Engineer: The target is an N-acetylmuramoyl-L-alanine amidase from Nocardiopsaceae, possibly just one domain of it: MVNIVSRADWGARKPRNRTTTTWSSRTEFVVHYSEGPTTQTPRQIQDFHMDGNGWSDIGYNFLVAADGTVYEGRGWLVIGAHASNHNTAGIGVCFIGRDGDATAAVRDSIREMYEEALRLGENELDKLGHRDVNSTDCPGDDLYAWVREGMPASGSGGAA

The starting nanobody, numbered sequentially along its chain, is: QVQLVESGGGVVQPGRSLRLSCAASGSISSLNVMGWYRQAPGKQRELVASIILEDDELNYADSVKGRFTISRDNSKNTMYLQMNSLKPEDTAVYYCYANDGGPEGPAFGSSGIYWGQGTQVTVSS

A model of the two together, with the target as the first chain:
């Protein structure tokens, strides 16, 4: 079971709107970075998306801080605003940081969220970076390489 | 690049209506949000209304709910703000806004944001 810091615990604003989907629609797991400092908070990202972009809420379904802490964004079944044309199908998980900032703790937490999505859901989930589905550098070269390797567990590097 | 051109501002009496238009041109197929912001004298620019273009989800500031309606005509690449029951506190410069950026932001929202030139709305007797 993954420990997730709730919206109430990190001081989330109420969303302006919510649109839900079903587990049968979820077929993608999309990894992002925030492209901001690792000290950026979920509330700062929410304010940027809602006030700066005019969105209904923080765009990501979940977020992961540099220490591996997982934060509830929109949650499992609310349609996100994280990957154009992939927000219904895709669960968006954002590392709070820039290219090169992700730690083993971050990668382990993202993988645990992927595994939790498989346990809760109905479908296999394609393991994707944001750049796989949209024109963007997200989630940065370092984290993206790990996603392309299939999101291996820490210390799972075997003999070649 | 995206260009946004507003029209429809003016001076009206309280209780009257105005309709703002925003014509979008350029690389508009990549836009994911369009909307209206306003800035009153001595205040910060604030969101009035927005449309999430993927699913047409509408958002409104609390101060305008029930009075303002945002809409768009895709065939003309034009967005509208119907402003009914106007009040003196609605007096502001209204800016058309669009965003083609992702949720990530180099320096928090500096990339992929487009603004119109603004149109003045003045509500006074």
């Amino acid at each position: 079971m993954v420990n997730i810091v709730s919206r109430a615990d990190w001081g989330a604003r109420k969303p302006r709107n919510r649109t839900t989907t079903t587990w049968s629609s979820r077929t993608e797991f999309v990894v992002h970075y925030s492209e901001g400092p690792t000290t950026q908070t979920p509330r700062q990202i929410q304010d940027f998306h809602m006030d700066g972009n005019g969105w209904s809420d923080i765009g990501y379904n979940f977020l992961v801080a540099a220490d591996g802490t997982v934060y509830e964004g929109r949650g499992w079944l609310v349609i996100g605003a994280h990957a154009s044309n992939h927000n219904t199908a895709g669960i968006g998980v954002c590392f709070i940081g820039r290219d090169g900032d992700a730690t083993a703790a971050v990668r382990d937490s993202i993988r645990e969220m992927y595994e939790e999505a498989l346990r809760l859901g109905e479908n296999e989930l394609d393991k994707l970076g944001h750049r796989d589905v949209n024109s963007t550098d997200c989630p940065g070269d370092d984290l993206y390489a790990w996603v392309r390797e299939g999101m291996p567990a820490s210390g799972s590097g075997g003999a070649a | 690049q995206v260009q946004l051109v507003e029209s429809g501002g003016g001076v009206v009496q309280p209780g009257r209506s105005l309709r703002l238009s925003c014509a979008a041109s350029g690389s508009i197929s990549s836009l994911n949000v369009m909307g209206w912001y306003r800035q009153a004298p001595g205040k910060q620019r604030e969101l009035v209304a927005s449309i999430i273009l993927e699913d047409d989800e509408l958002n409104y500031a609390d101060s305008v709910k029930g009075r303002f309606t945002i809409s768009r005509d895709n065939s003309k690449n034009t967005m509208y703000l119907q402003m009914n029951s106007l009040k003196p506190e609605d007096t502001a410069v209204y800016y058309c806004y669009a965003n083609d950026g992702g949720p990530e932001g180099p320096a928090f929202g500096s990339s992929g944001i487009y603004w119109g030139q603004g149109t003045q709305v003045t509500v006074s007797s």

Analyst: All structures and binding outcomes here are computational estimates, and none has been measured.

Engineer: What happens with leucine in place of Asn99, in the binder's CDR3?

Analyst: It is predicted to diminish binding sharply. Asn99 hydrogen-bonds to the target's Asn53, which a leucine side chain cannot do. The mutant has no reliable docked position, so the missing bond is only a likely cause. The starting design remains our reference, the best so far.

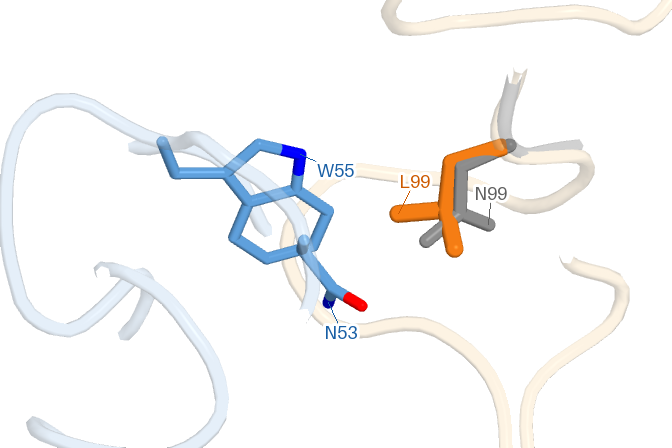
Leucine in place of Asn99, overlaid on the reference pose near target Asn53 and Trp55, with the old side chain gray, the new one orange and target residues blue. Only one of the repeated predictions is pictured each time, with dashes for its possible hydrogen bonds; the description keeps to bonds found in a majority of the models.

Engineer: And glycine in place of Asp55, in CDR2?

Analyst: That is predicted to boost binding, and this mutant becomes the reference. Neither residue makes lasting contact with the target, so contacts don't explain the gain. Glycine removes a charge and may let the loop turn more easily.

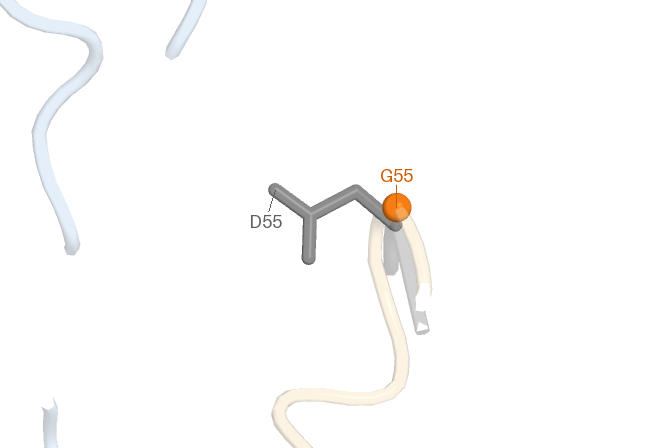
Glycine in place of Asp55, with no target residue near enough to draw.

Engineer: How about two CDR2 edits together, arginine in place of Ile52 and aspartate in place of Glu57?

Analyst: Predicted binding is greatly diminished, so neither is kept. Ile52 rests against the target's Trp55, while Glu57 lies against its Asn17 and hydrogen-bonds to Thr19 and Ser56. Arginine brings bulk and charge to a hydrophobic contact, and aspartate shortens the acid's reach. Either could be responsible, and the mutant's placement is too uncertain to tell.

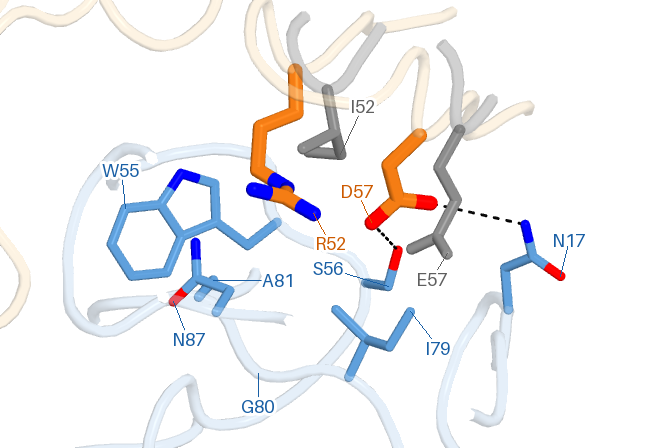
Arginine in place of Ile52 and aspartate in place of Glu57, with target residues including Asn17, Trp55 and Ser56.

Engineer: What about leucine in place of Asn99, now with the binder's Gly55 present?

Analyst: It is again predicted to diminish binding sharply, and is dropped. This time leucine settles against the target's Asn53 and Trp55, and binder Phe108 gains contact with target Gln40 and Phe48. But the hydrogen bond to Asn53 goes, as do bonds from binder Tyr37, Glu57 and Tyr97. Extra packing apparently cannot replace that polar network.

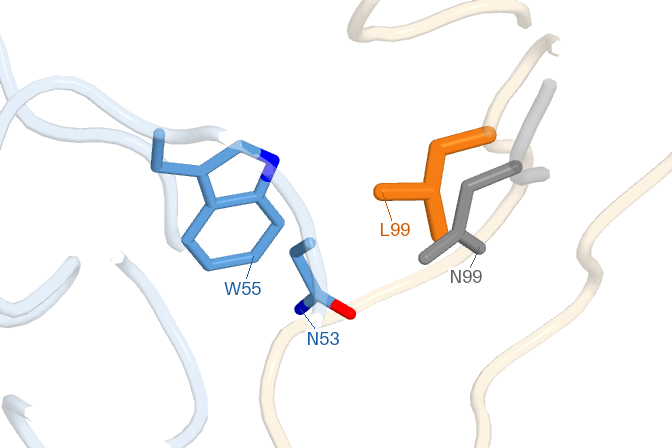
Leucine in place of Asn99, beside target Asn53 and Trp55.

Engineer: What does isoleucine in place of Ala107, in CDR3, do?

Analyst: It leaves predicted binding essentially unchanged, so the reference stands. Alanine only grazes the target's Gln40 and Phe48, whereas isoleucine packs against Phe48, Gly52 and Asn53 in a target helix. There seems to be room for a larger side chain but little reward for it.

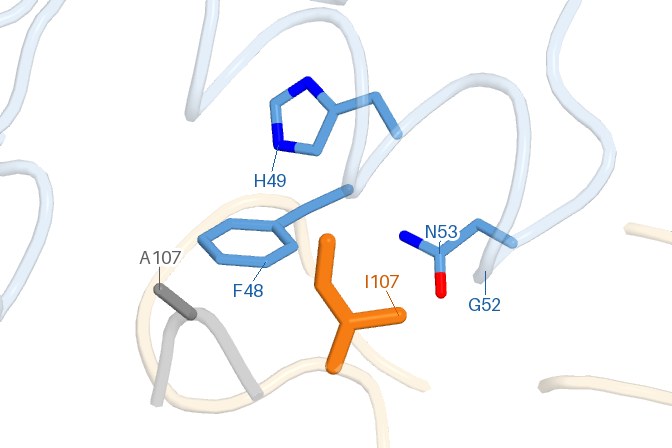
Isoleucine in place of Ala107, with the old binder overlaid on the new pose, near target Phe48, His49, Gly52 and Asn53.

Engineer: And tyrosine in place of Glu54, in CDR2?

Analyst: The prediction is for severely diminished binding, and we keep the glutamate. It hydrogen-bonds to a target loop, at the backbone of Asn85 and at Asn87. A bulky ring with one hydroxyl probably cannot reproduce the carboxylate's bonds, though the mutant yields no dependable pose to confirm that.

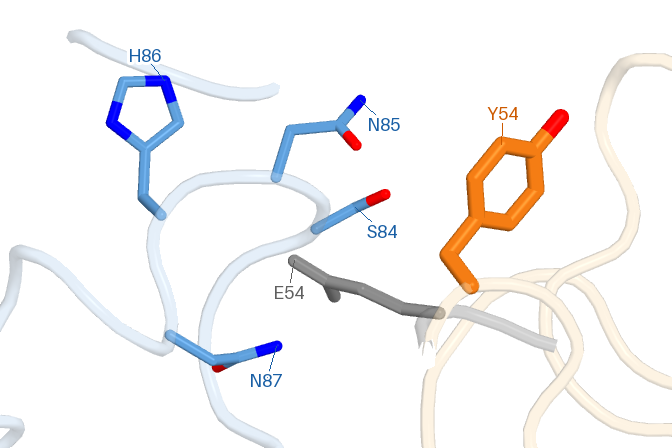
Tyrosine in place of Glu54, overlaid on the reference pose beside target Ser84, Asn85, His86 and Asn87.

Engineer: What about leucine in place of Gly105 with arginine in place of Pro106, both in CDR3?

Analyst: Together they are predicted to boost binding, and both enter the reference. Leu105 keeps glycine's backbone-to-backbone hydrogen bond with the target's Ser34 and adds packing on Gly36. Pro106 only brushes target Glu35 and Phe48, and Arg106 has no stable partner. Elsewhere, binder Glu57 gains contact with target Arg18, while binder Pro103 loses a backbone bond to target Tyr60. Leucine's packing may help, but so might releasing proline's constraint on the loop.

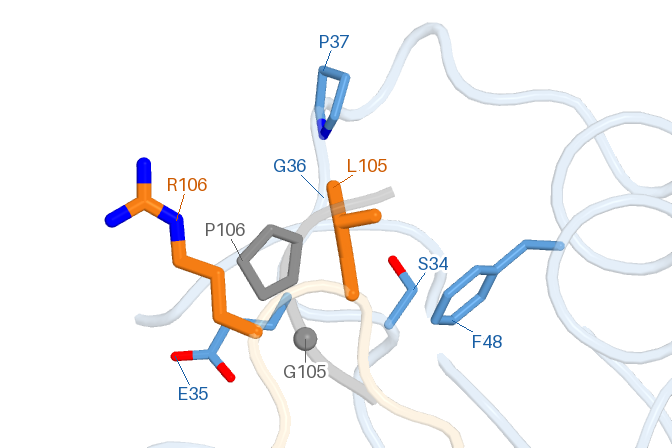
Leucine in place of Gly105 and arginine in place of Pro106, near target Ser34, Glu35, Gly36, Pro37 and Phe48.

Engineer: How does leucine in place of Pro103, in the same loop, fare?

Analyst: It is predicted to diminish binding drastically, so proline stays. Pro103 nestles among the target's Trp55, Tyr60, His82 and His130, and its backbone hydrogen-bonds to His49. Its compact, rigid ring probably both fits this aromatic pocket and shapes the loop. With leucine, no convincing pose emerges.

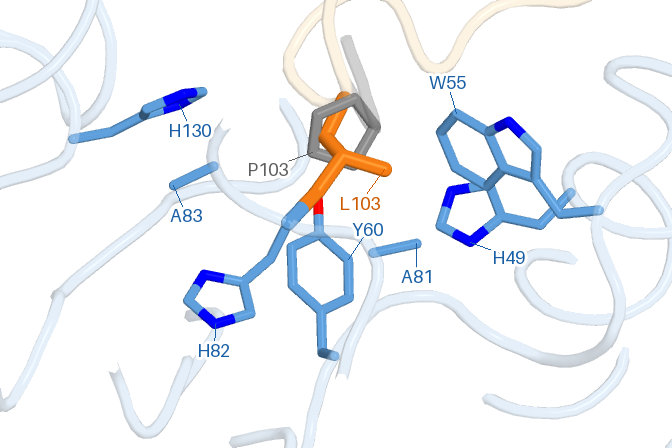
Leucine in place of Pro103, with target residues including His49, Trp55, Tyr60, His82 and His130.

Engineer: And methionine in place of Tyr97, at the base of CDR3?

Analyst: This edit is predicted to boost binding and is carried forward. Tyrosine packs on the target's Asn53 and hydrogen-bonds to the backbone of Gly52 and Asn53, while methionine only skims Asn53 and Gly54. However, binder Asn99 gains a bond to the Asn53 backbone. The slimmer, flexible side chain may let that neighbor seat better.

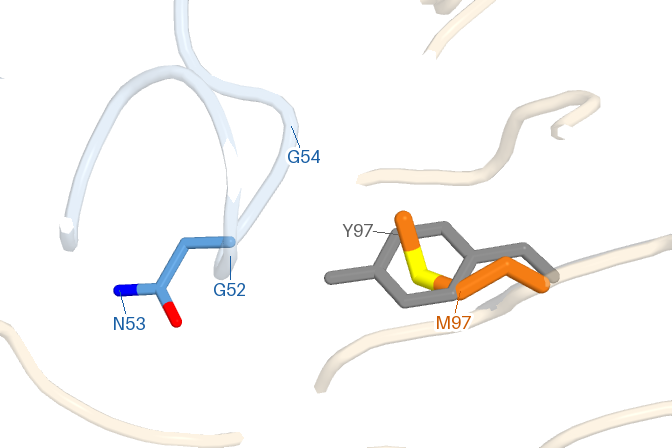
Methionine in place of Tyr97, beside target Gly52, Asn53 and Gly54.

Engineer: What happens with tyrosine in place of Glu104, in CDR3?

Analyst: Predicted binding diminishes steeply, and the edit is discarded. Glu104 hydrogen-bonds to the target's His130 and Thr136 and packs against Tyr33, Glu35 and Cys138. Tyrosine finds no lasting contact, the binder shifts, and its Pro103 loses target His49, Trp55 and Tyr60. The carboxylate seems to anchor this stretch of the loop.

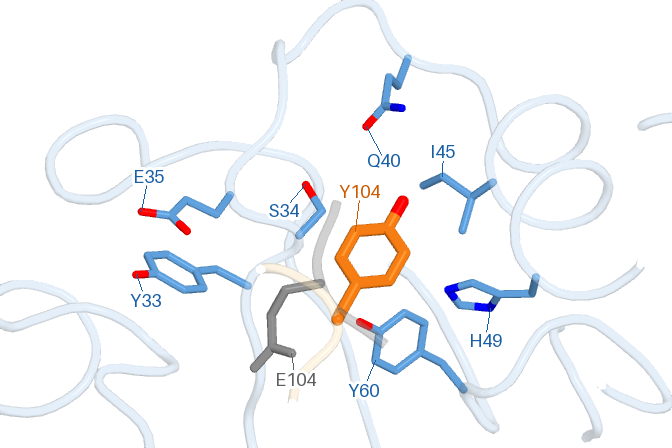
Tyrosine in place of Glu104, with target residues including Tyr33, Ser34, Glu35, His49 and Tyr60.

Engineer: What about valine in place of Ile52, in CDR2?

Analyst: No real change in binding is predicted, so isoleucine stays. Valine, one carbon smaller, trades packing on the target's Trp55 for light contact with Gly54, Trp55 and Ser56. Binder Glu104 also loses contact with target Glu35. A similarly branched hydrophobic residue appears to be enough.

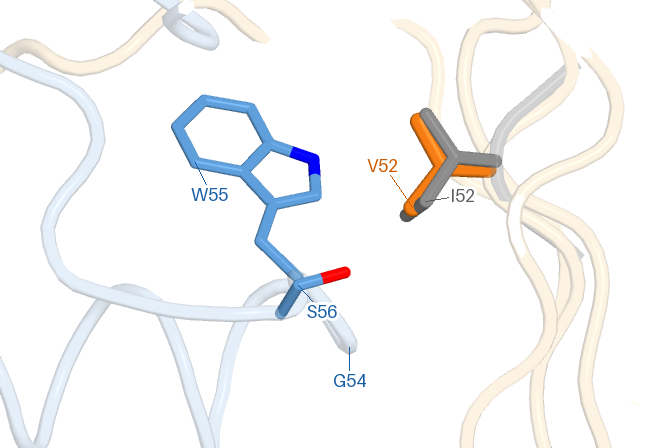
Valine in place of Ile52, near target Gly54, Trp55 and Ser56.

Engineer: And phenylalanine in place of Leu58, also in CDR2?

Analyst: Binding is predicted to hold about level, and the reference is unchanged. Both residues hydrogen-bond to the target's Asn17 through their own backbone, which likely makes the side chain unimportant. Binder Glu104 again loses contact with target Glu35, with no evident cost.

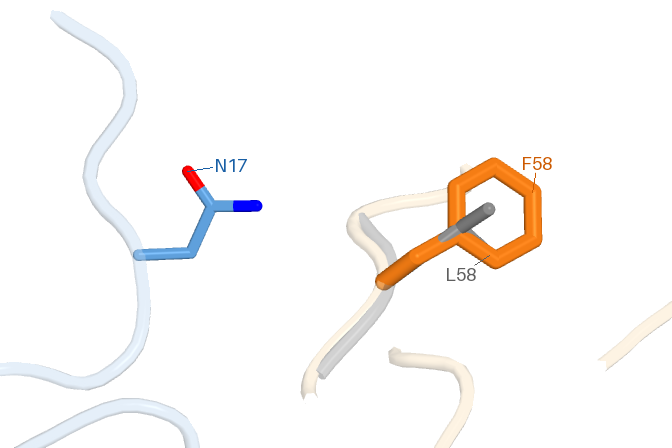
Phenylalanine in place of Leu58, beside target Asn17.

Engineer: How about leucine in place of Ile52 together with aspartate in place of Asn99?

Analyst: The pair is predicted to diminish binding heavily, and neither is adopted. Leu52 packs on the target's Ala81 instead of Trp55. Asp99 loses both hydrogen bonds to target Asn53, perhaps because it lacks asparagine's donor group. Binder Asn32 and Tyr37 lose bonds to target Trp55 and Asp51, and new contacts along target Ser84 to His86 apparently don't compensate. The two edits' effects cannot be separated.

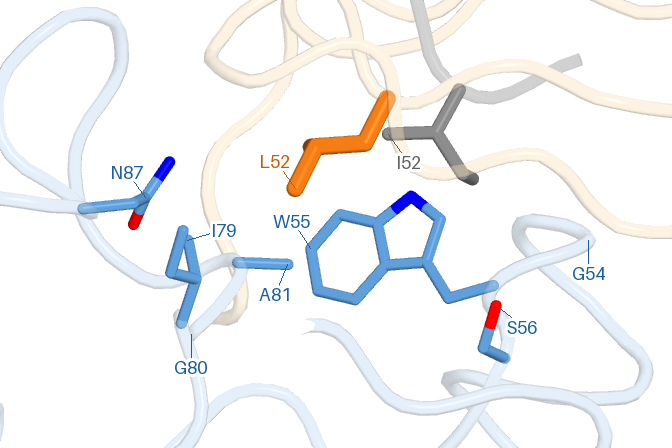
Leucine in place of Ile52, with target residues including Trp55, Ser56 and Ala81.

Engineer: What does arginine in place of Glu57, in CDR2, do?

Analyst: It is predicted to diminish binding, so we retain glutamate. Glu57 lies along the target's Asn17 and Arg18 and hydrogen-bonds to Ser56 and to both the backbone and side chain of Thr19. Arginine merely brushes Asn17 and Thr19. Losing those bonds and placing a positive charge near Arg18 plausibly account for the drop.

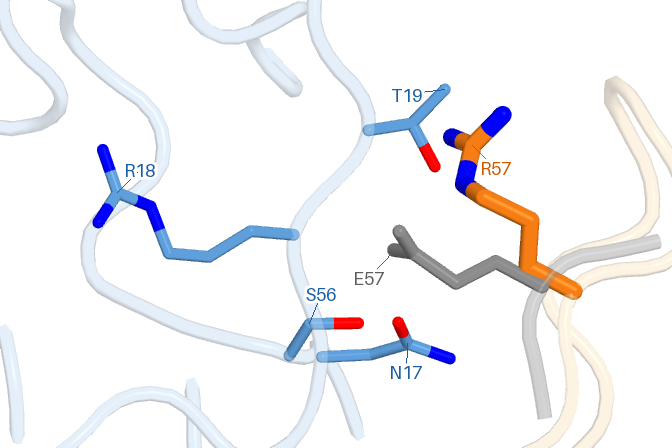
Arginine in place of Glu57, near target Asn17, Arg18, Thr19 and Ser56.

Engineer: And leucine in place of Glu104?

Analyst: Here the prediction is a large loss of binding, so the reference stands. Leucine cannot make the bonds to target His130 and Thr136 and finds no stable contact. The binder moves, breaking backbone bonds from its Pro103 to target His49 and from its Leu105 to target Ser34. With tyrosine also disfavored, the site seems to need glutamate's polar end more than bulk.

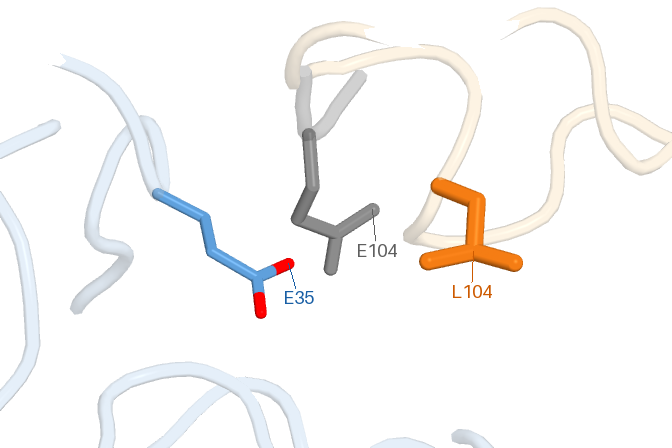
Leucine in place of Glu104, with the old binder overlaid on the new pose, near target Glu35.

Engineer: What about arginine in place of Pro103?

Analyst: That is predicted to greatly diminish binding, and it is not kept. Arginine leaves the aromatic pocket and only grazes the target's Ser135. The binder shifts so that its Leu105 meets target Trp55 and Tyr60, while its Glu104 loses the bond to His130 and sits near the like-charged target Glu35. As with leucine here, proline's shape is probably what is missing.

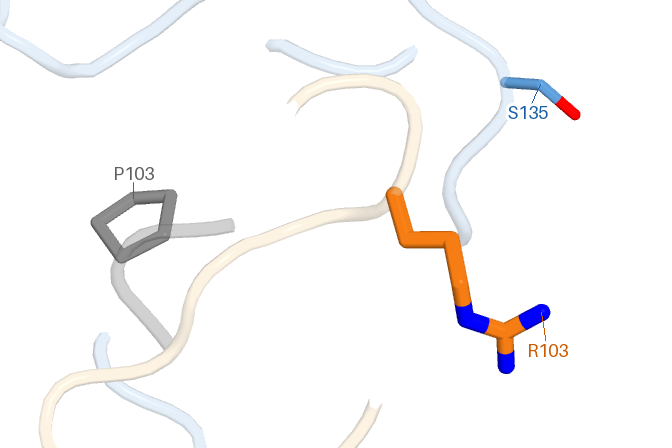
Arginine in place of Pro103, with the old binder overlaid on the new pose, near target Ser135.

Engineer: How does glycine in place of Leu105 fare alongside glycine in place of Ser111, both in CDR3?

Analyst: Binding is predicted to diminish markedly, so neither carries forward. Gly105 gives up the target's Ser34 and Gly36 and bonds through its backbone to His49, which binder Pro103 loses along with target Tyr60. Position 111 has no lasting contact either way. The added glycines may loosen the loop, but earlier references held Ser34 with Gly105, so that edit cannot be blamed alone.

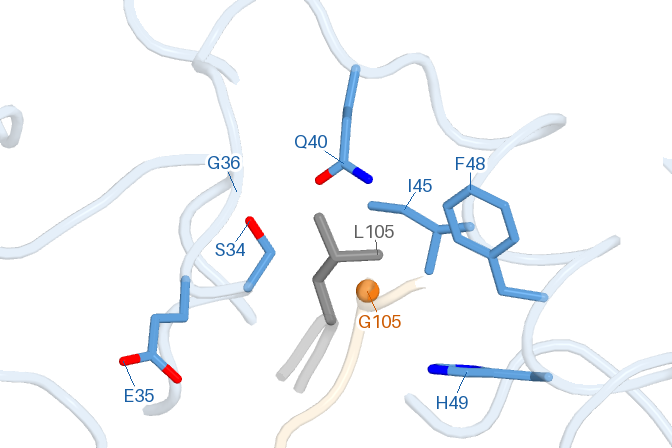
Glycine in place of Leu105, with target residues including Ser34, Gly36 and His49.

Engineer: And tyrosine in place of Leu58?

Analyst: Predicted binding stays about the same, and leucine remains. The backbone hydrogen bond to the target's Asn17 persists, as it does with phenylalanine, again suggesting that the side chain contributes little.

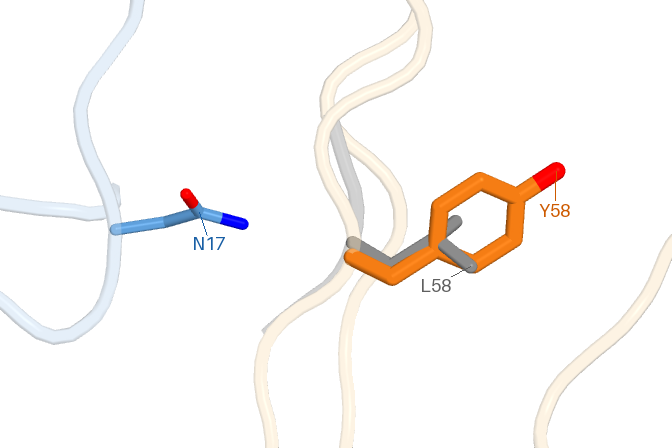
Tyrosine in place of Leu58, beside target Asn17.

Engineer: Which design comes out best overall?

Analyst: The one carrying Gly55, Met97, Leu105 and Arg106. Its modelled interface is confident, and it is predicted to bind far better than the starting nanobody: QVQLVESGGGVVQPGRSLRLSCAASGSISSLNVMGWYRQAPGKQRELVASIILEGDELNYADSVKGRFTISRDNSKNTMYLQMNSLKPEDTAVYYCMANDGGPELRAFGSSGIYWGQGTQVTVSS

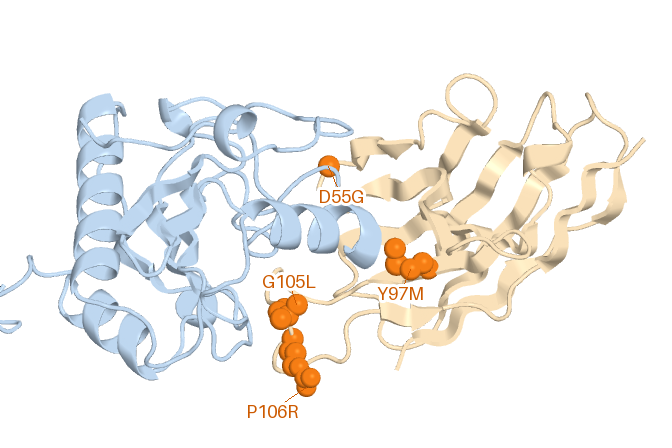
The final complex, with the target pale blue, the binder pale orange and side chains that differ from the start as orange spheres.

Engineer: So what does this target want from a binder?

Analyst: In CDR3, the predictions favor compact Pro103 in the target's aromatic pocket, Glu104 bonding to target His130 and Thr136, and the amide of Asn99 pairing with target Asn53. In CDR2, they favor acids at 54 and 57, facing the target loops around Asn87 and Thr19. A branched hydrophobic residue, isoleucine or valine, suits binder position 52 beside target Trp55, which CDR1's Asn32 and Val33 also hold.

Around those anchors, they favor glycine at binder position 55, methionine over tyrosine at 97, and Leu105 paired with Arg106. Positions 58 and 107 accept larger side chains without predicted gain. They argue against replacing Pro103 with a longer side chain, reversing the charge at 57, or trading the polar groups at 54, 99 and 104 for hydrophobic or aromatic bulk.